# Nanobody design against a Bacillus cereus group RelE toxin

The target is a type II toxin-antitoxin system RelE family toxin from the Bacillus cereus group.

Target sequence: MNYEQFLNQQLKPHNVKVKFGQNALRDLKDYDKRTREIIITLLLKRGQSGPLIKPEGIGEPLHGNLKGFTKIKYKNLNLRIVYRPLKDGMILMAVIAVGPRDREKVYNLAVKRLTGFQHEMQKQA

Starting nanobody, numbered sequentially along its chain: QVQLQESGGGLVQAGGSLRLSCAASGHISSVQIFGWFRQAPGKEREFVGAIFWSGGVTSYADSVKDRFTISRDNAKNTVYLEMNNLKPEDTAVYYCAAGDIVIIFGDDADRYGYWGQGTQVTVSS

The two are predicted to dock like this:
């Protein structure tokens, strides 16, 4: 995807890549161009600052069914980006959901997507 | 809270070369993109090219592609515009701009929050 290629080029010096789950790509398409550019900016800034969960990076851990995941907040739009950092020589920011925080919507979506998301990220043919 | 200062403008003969500099200071850690724009007398400001700070990806207007190169020096917080094979139609005031959000192609001047004062480039026959 155009966004993934752009992000990965920009994050190459940081040894970070981004991959969107298919449902997360659909989440992006529901936003206008300006909001999508903000989402991409937030992902760049997180990848630059340390995308792992604390203390190795700056990500605050999520709990329960989303153990191993973290989030990026953007207060002005009530926006959350939920991703799983995976380290295997490099850091992968695997994005499962982008959406509003209202009534835990983005977290509930992430939980519903877990099984399909894990299969997408395993890369097995 | 980002200050930009262009330098390196001047008079050059057609076919010649010139390198512009844009020194950034202030709260530069938030900057994601630098752009170069130009404005000839009586004309609309036009996009020249842009560089995304983290990965150094560049984009260019078709009219300057293959002749102009944008580069950066992270240690000096400086962006360069190297102009080769200059033509009289390149005559303009050249502006450096910076944005703290991603502008995918870099060509939307309205999205840049910070601007320099400009440097004159004059290309004679």
């Amino acid at each position: 995807m155009n966004y993934e290629q752009f992000l990965n080029q920009q994050l190459k010096p940081h040894n970070v890549k981004v991959k969107f789950g298919q449902n997360a790509l659909r989440d992006l398409k529901d936003y206008d161009k300006r909001t999508r550019e903000i989402i991409i900016t937030l992902l760049l800034k997180r990848g630059q600052s340390g995308p792992l969960i604390k203390p190795e990076g700056i990500g605050e851990p999520l709990h329960g069914n989303l153990k191993g995941f973290t989030k990026i907040k953007y207060k002005n739009l009530n926006l959350r980006i939920v991703y799983r950092p995976l380290k295997d020589g490099m850091i992968l920011m695997a994005v499962i959901a982008v959406g509003p925080r209202d009534r835990e919507k983005v977290y509930n979506l992430a939980v519903k997507r877990l099984t399909g998301f894990q299969h997408e990220m395993q890369k097995q043919a | 809270q980002v200050q930009l200062q262009e330098s390196g403008g001047g008079l050059v003969q057609a076919g010649g070369s010139l390198r512009l500099s844009c020194a950034a200071s202030g709260h530069i850690s938030s900057v994601q993109i630098f752009g170069w724009f130009r404005q000839a007398p009586g004309k609309e400001r036009e996009f020249v090219g842009a560089i995304f700070w983290s990965g150094g990806v560049t984009s260019y207007a078709d009219s300057v592609k293959d002749r102009f190169t944008i580069s950066r020096d992270n240690a000096k917080n400086t962006v360069y515009l190297e102009m080769n094979n200059l033509k009289p139609e390149d005559t303009a005031v050249y502006y450096c701009a910076a944005g703290d959000i991603v502008i995918i192609f870099g060509d939307d001047a309205d999205r840049y929050g910070y601007w320099g004062q400009g440097t004159q480039v004059t290309v004679s026959s």

All structures and outcomes described here are computed predictions about the interface, and none is a measurement.

## The three binder loops

The first mutant carries Q32R in CDR1, and predicted affinity falls relative to the starting nanobody. A neutral amide becomes a longer, positively charged side chain. Neither sequence can be placed reliably on the target, so contacts cannot explain the result, and the start remains the working design.

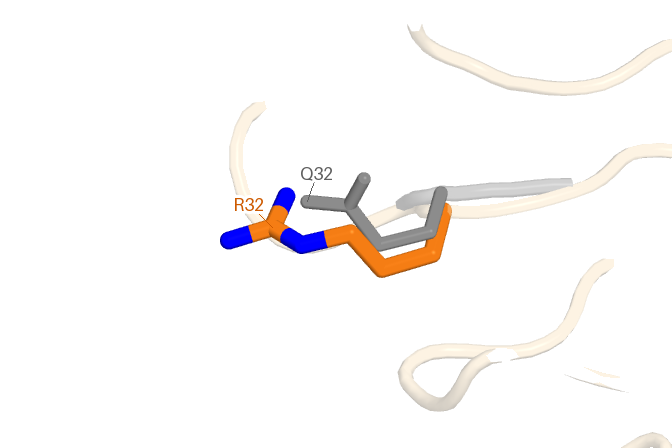
Q32R, with the old binder laid onto the new pose, the old side chain gray and the new one orange; target residues, blue in close-ups, are too distant to be drawn. Each close-up shows one of several predicted models, with close polar atoms joined by dashes; the text goes by what most predictions agree on, which may be fewer bonds.

R111L, in CDR3, gives a poorer predicted binder. It exchanges a positive charge for a branched hydrocarbon, but the binding mode is uncertain with either residue.

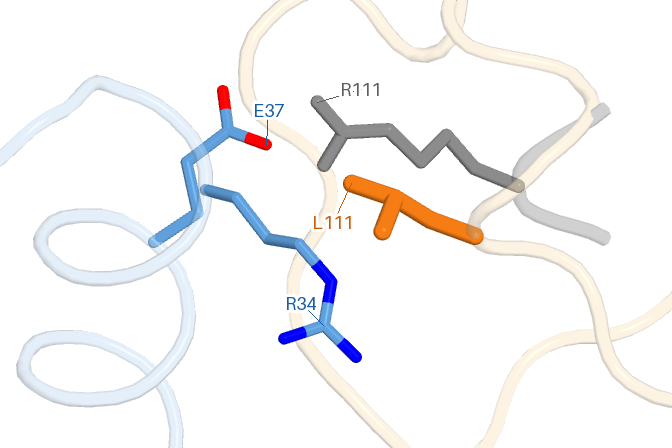
R111L beside target Arg34 and Glu37.

Together, S30R in CDR1 and V102P in CDR3 are predicted to destabilize the complex. Arginine adds bulk and charge, while proline restricts the backbone and removes its amide hydrogen. Without a dependable structure, neither can be singled out.

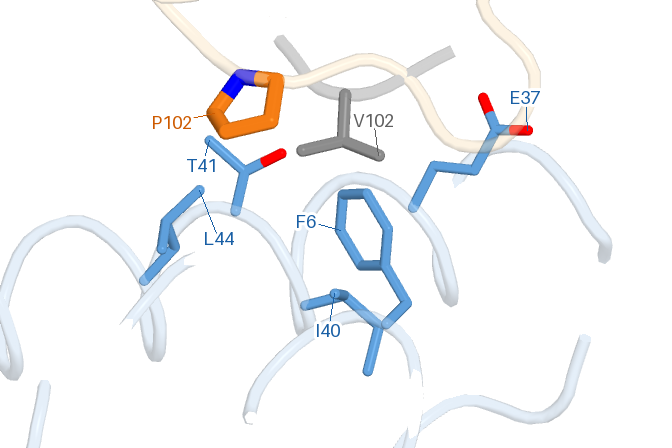
V102P with target Phe6, Glu37, Ile40, Thr41 and Leu44.

With F52N in CDR2 and V102L in CDR3, predicted affinity falls. An aromatic ring gives way to a small amide, and an aliphatic side chain grows longer. Where the nanobody sits is still unresolved.

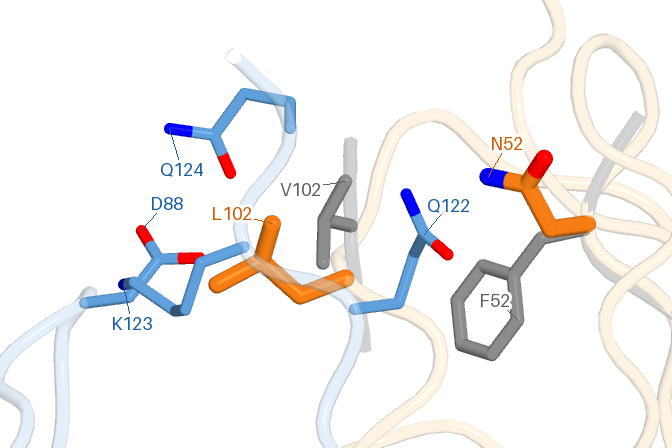
V102L and F52N near target Asp88, Gln122, Lys123 and Gln124, with the old binder laid onto the new pose.

Pairing F52N with G55S, both in CDR2, makes a poorer predicted binder, again with no trustworthy placement. Both mutants lacking the binder's Phe52 fare worse, which hints that the ring is useful, although each carries another substitution.

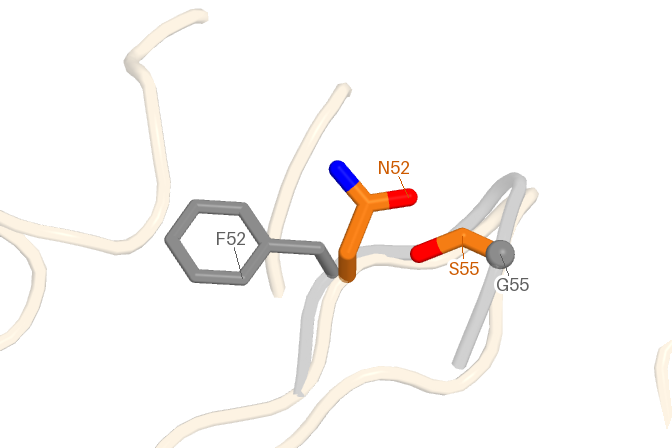
G55S and F52N, with the old binder laid onto the new pose and no target residue near enough to draw.

D100P in CDR3 is predicted to destabilize the complex. It removes a negative charge and constrains the loop, but the model is too uncertain to show whether either matters.

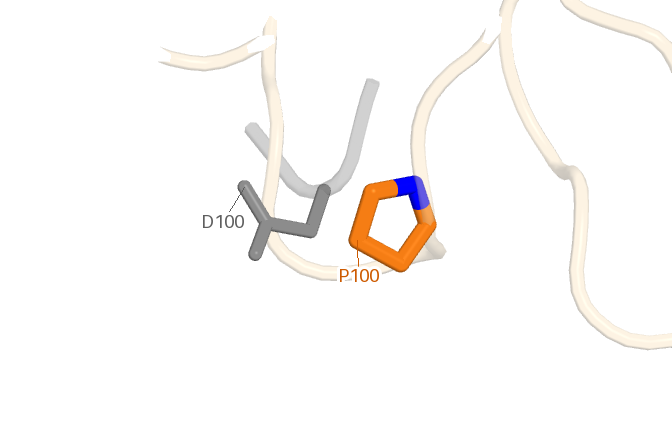
D100P, with no target residue close enough to be shown.

## CDR2 and the middle of CDR3

The next mutant combines V57I in CDR2 with V102F in CDR3, and its predicted affinity falls. Enlarging these hydrophobic side chains does not produce a well-defined complex, and the starting sequence is still the working design.

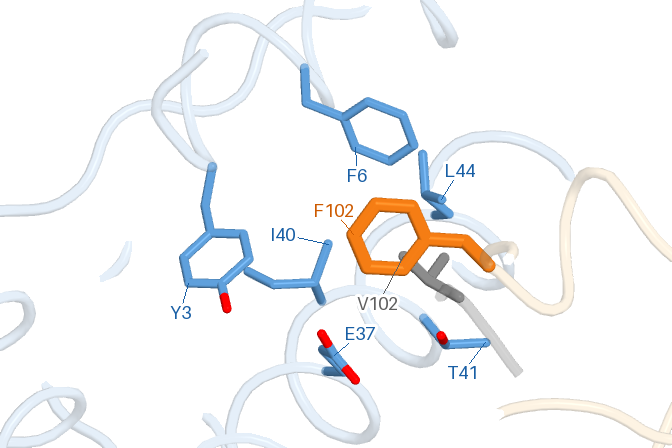
V102F among target Tyr3, Phe6, Glu37, Ile40, Thr41 and Leu44.

When G55A in CDR2 is combined with I104F in CDR3, predicted affinity rises, and this mutant becomes the working design. The nanobody now has a credible position on the target. Its Ala55 lies against target Gln10 and Pro13, while its Phe104 contacts target Met1, Tyr3, Phe6, Arg36, Glu37 and Ile40 and makes a backbone hydrogen bond to Glu37.

Alanine adds a methyl group and is less flexible than glycine, which may steady CDR2 against the helical surface. The phenyl ring meets a partly hydrophobic patch. Either could contribute, and this mutant does not separate them.

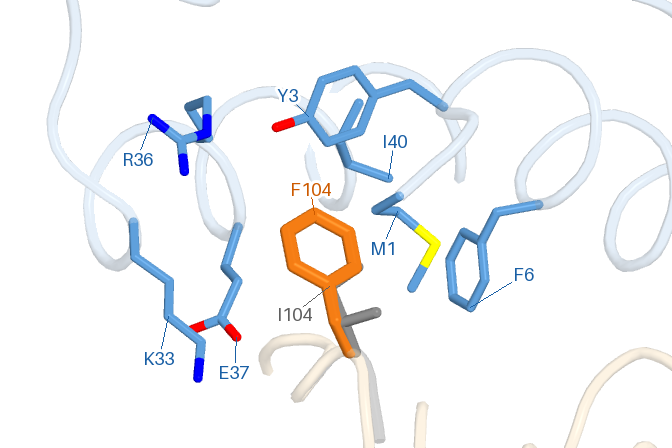
I104F with target Met1, Tyr3, Phe6, Lys33, Arg36, Glu37 and Ile40.

Adding I103S and R111L, both in CDR3, yields a far better predicted binder, and both are carried forward. Binder Ile103 only grazes target Glu37, and serine has similarly light contact with Phe6 and Glu37. Binder Arg111 forms a salt bridge with Glu37 but also lies against the target's positively charged Arg34. Leucine gives up the salt bridge and keeps the Arg34 contact without the repulsion.

The interface also shifts elsewhere. Binder Ser54 gains a hydrogen bond to target His14, and binder Val102 reaches target Leu44. Meanwhile, binder Phe104 loses its contacts with target Glu37 and Ile40, including the hydrogen bond, and binder Asp108 comes near the like charge of Glu37. Relief of repulsion at Arg34 and a better-seated loop may explain the gain. Since R111L alone is unfavorable in the starting sequence, any benefit from it appears to depend on the other substitutions.

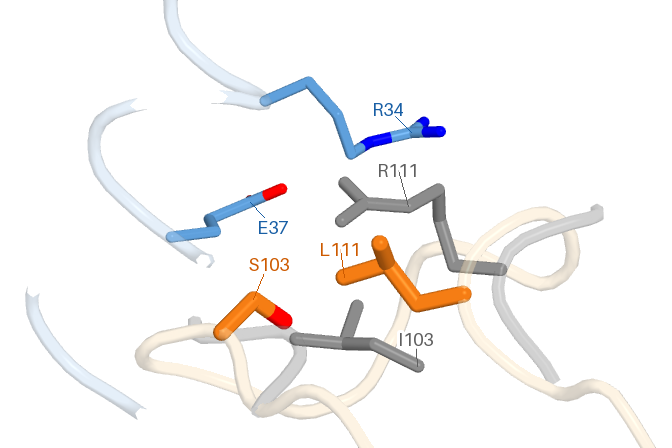
R111L and I103S beside target Arg34 and Glu37.

S103R and F104S in CDR3 are predicted to destabilize the complex greatly. In the working design, Ser103 brushes target Phe6 and Glu37, and Phe104 rests on target Met1, Asn2, Tyr3 and Phe6. The mutant cannot be positioned with confidence. Crowding at position 103, loss of hydrophobic surface at 104, or both could be responsible.

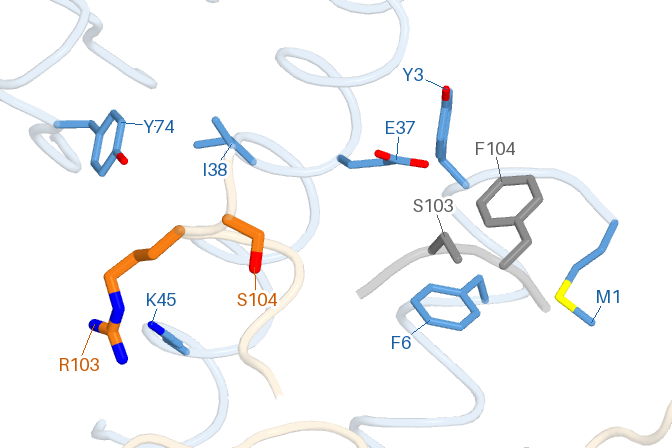
F104S and S103R laid onto the earlier design's pose, with target Met1, Tyr3, Phe6, Glu37, Ile38, Lys45 and Tyr74.

With A55K and V57L in CDR2, predicted affinity falls steeply. Before the change, binder Ala55 sits against target Gln10 and Pro13, and binder Val57 against Gln9; afterwards there is no reliable binding mode. A long, charged lysine may not fit where a methyl group does, though leucine's different branching could also matter.

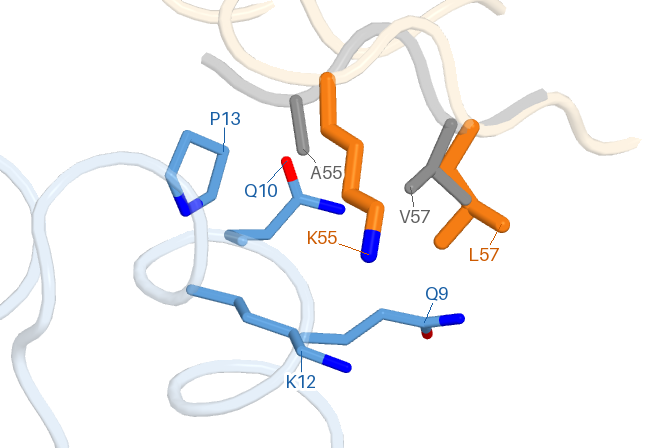
A55K and V57L with target Gln9, Gln10, Lys12 and Pro13.

The CDR3 mutant carrying V102M, F104M and L111W is a much poorer predicted binder. The working design's Val102 contacts target Phe6, Thr41 and Leu44, and its backbone forms a hydrogen bond to Thr41. Its Phe104 covers the target's N-terminal patch, and its Leu111 leans on target Arg34. The replacements are all hydrophobic, yet the placement becomes uncertain, suggesting that shape matters as well as hydrophobicity.

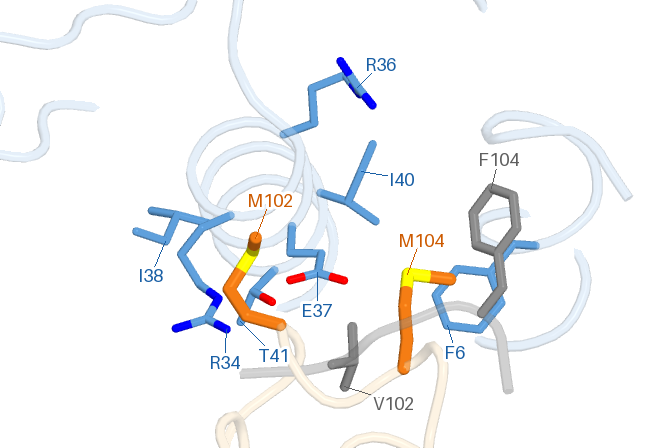
F104M and V102M laid onto the earlier design's pose, with target residues including Phe6, Arg34, Glu37 and Thr41.

## The target's N-terminal patch and Lys45 region

F104I restores the starting residue in CDR3 and is predicted to stabilize the complex, so it joins the working design. Isoleucine keeps the contacts with target Met1, Tyr3 and Phe6, though not Asn2. Binder Ser54 loses hydrogen bonds to target Gln48 and the Gln10 backbone, and binder Val102 loses contact with target Leu44.

These losses do not explain the improvement. The single substitution does show that the model needs no aromatic ring here, and it suggests that G55A may have been the useful partner of I104F, although the surrounding loop has since changed.

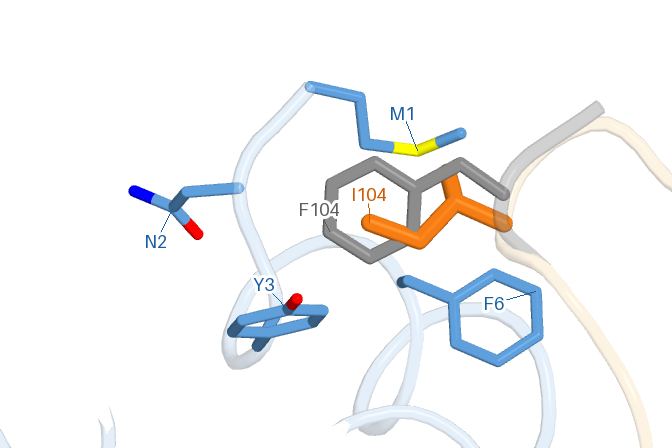
F104I against target Met1, Asn2, Tyr3 and Phe6.

With Q32L in CDR1, V57I in CDR2 and D100S in CDR3, predicted affinity rises, and all three are kept. Binder Leu32 stays against target Lys45 but lacks glutamine's hydrogen bond to Gln48. Binder Ile57 touches target Gln9 and Gln10, as valine does just before it. Binder Asp100 is marginally in contact with target Thr41 and Lys45, and serine only with Thr41. Elsewhere, binder Val102 regains target Leu44, while binder Ile101 loses target Ile38.

Leucine may suit the hydrocarbon stretch of the lysine side chain, and the recovered Leu44 contact may help, but no single substitution can be credited.

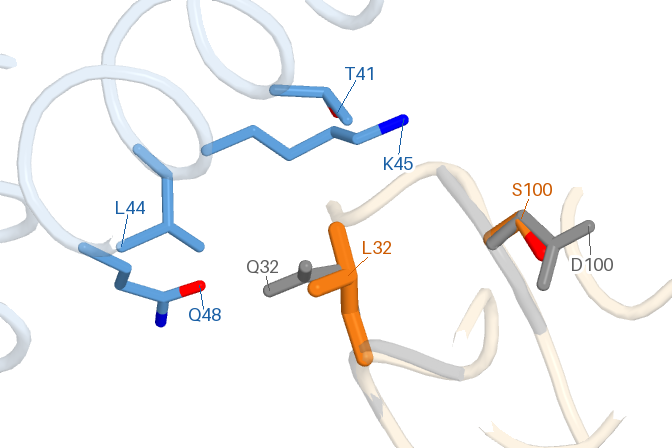
Q32L and D100S with target Thr41, Leu44, Lys45 and Gln48.

A55N in CDR2 and I104Y in CDR3 make a far poorer predicted binder. The working design holds Ala55 against target Gln10 and Pro13, and Ile104 against target Met1, Asn2, Tyr3 and Phe6, whereas the mutant has no well-defined position. Both new side chains are larger and more polar, and burying an amide or hydroxyl without a hydrogen-bond partner could be costly.

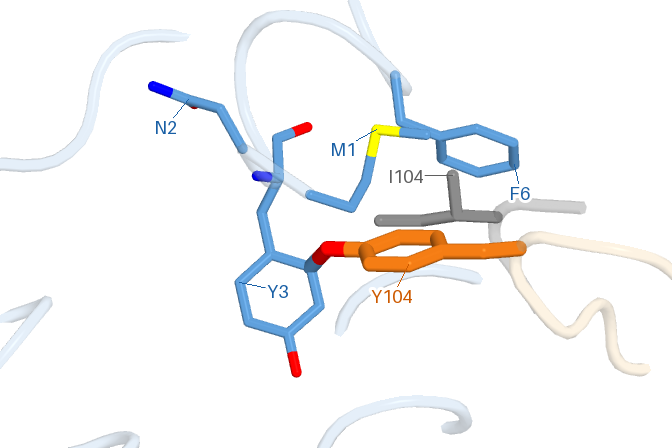
I104Y beside target Met1, Asn2, Tyr3 and Phe6.

## The helical surfaces around target Glu37 and His14

When S103R is made alone in CDR3, predicted affinity falls sharply. Binder Ser103 now lies against target Glu37, so arginine might seem to offer a salt bridge, yet the mutant cannot be docked convincingly. The site may lack room for so long a side chain, or nearby target Lys33 and Arg34 may repel it. This substitution could also account for the earlier result with F104S, leaving the effect of serine at 104 unknown.

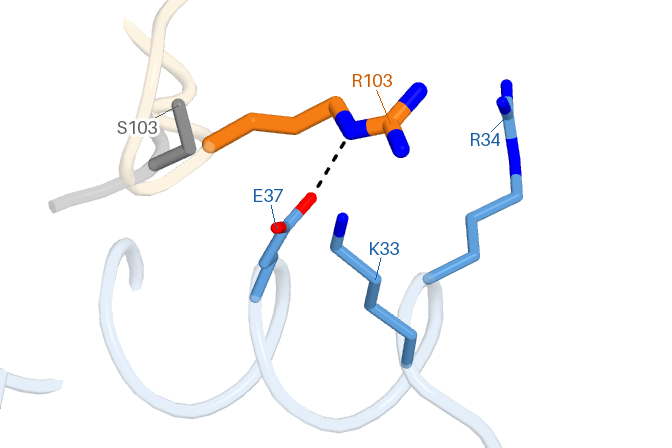
S103R with target Lys33, Arg34 and Glu37.

V102L and D110G in CDR3 are predicted to destabilize the complex severely. Binder Val102 fits against target Phe6, Thr41 and Leu44, with its backbone bonded to Thr41, while binder Asp110 only skims target Arg34. The mutant's binding mode is uncertain. Leucine may disturb the close fit, or glycine may loosen the loop while removing a favorable charge near Arg34.

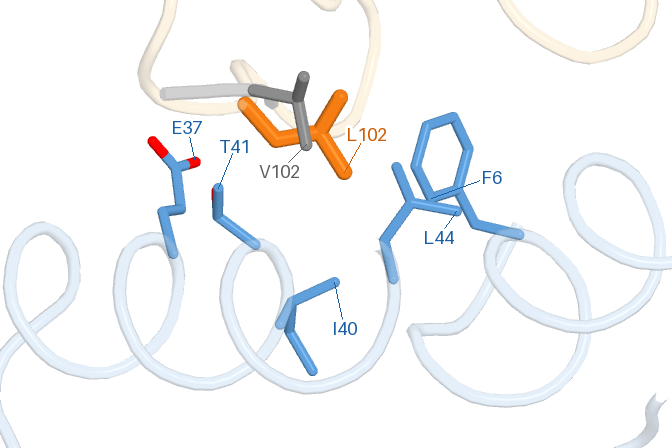
V102L among target Phe6, Glu37, Ile40, Thr41 and Leu44.

Combining S54M and A55D in CDR2 with S100G in CDR3 gives a much poorer predicted binder. In the working design, Ser54 forms a hydrogen bond to target His14, Ala55 meets target Gln10 and Pro13, and Ser100 lightly touches target Thr41. No dependable arrangement emerges for the mutant. Methionine removes the bonding hydroxyl, aspartate brings charge to a small packing site, and glycine adds flexibility, any of which could contribute.

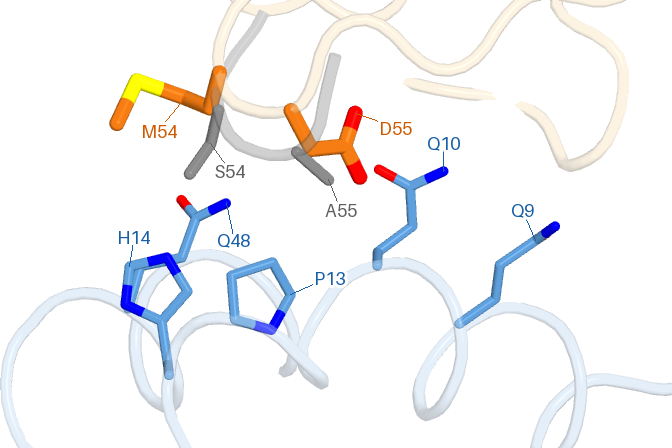
A55D and S54M with target Gln9, Gln10, Pro13, His14 and Gln48.

## The whole interface

The best design carries Q32L, G55A, V57I, D100S, I103S and R111L, with position 104 back at isoleucine. It is a far better predicted binder than the start, and its interface is modelled with confidence.

Final sequence: QVQLQESGGGLVQAGGSLRLSCAASGHISSVLIFGWFRQAPGKEREFVGAIFWSAGITSYADSVKDRFTISRDNAKNTVYLEMNNLKPEDTAVYYCAAGSIVSIFGDDADLYGYWGQGTQVTVSS

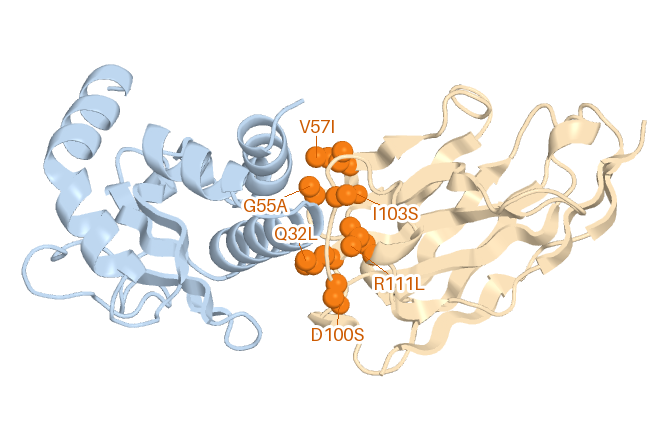
The whole final complex, with the target pale blue, the binder pale orange and side chains that differ from the start as orange spheres.

The predictions favor compact, mostly uncharged side chains against the target's helices and N-terminus. In CDR3, Val102 meets target Phe6, Thr41 and Leu44 and supplies a backbone hydrogen bond to Thr41. Every mutant with proline, leucine, methionine or phenylalanine there fares worse, though always alongside other substitutions. Binder Ile104 covers target Met1, Asn2, Tyr3 and Phe6 and is preferred to phenylalanine in a direct comparison. Binder Ile101 and a small Ser103 lie against target Glu37, and a neutral Leu111 spans target Arg34 and Glu37. Binder Asp108 remains close to the like charge of Glu37, and its replacement is untested.

In CDR2, the favored arrangement has aromatic Phe52 on target Phe6 and Gln10, Ser54 hydrogen bonded to target His14, a small Ala55 on target Gln10 and Pro13, and aliphatic Ile57 on target Gln9 and Gln10. CDR1 adds Leu32 against target Lys45.

The clearest thing to avoid is arginine at binder position 103. On the weaker evidence of combined substitutions, the predictions also disfavor larger polar or charged residues at 55, polar residues at 104, and replacing Phe52 or Val102. Overall, they appear to reward a close nonpolar fit more than keeping every hydrogen bond or salt bridge.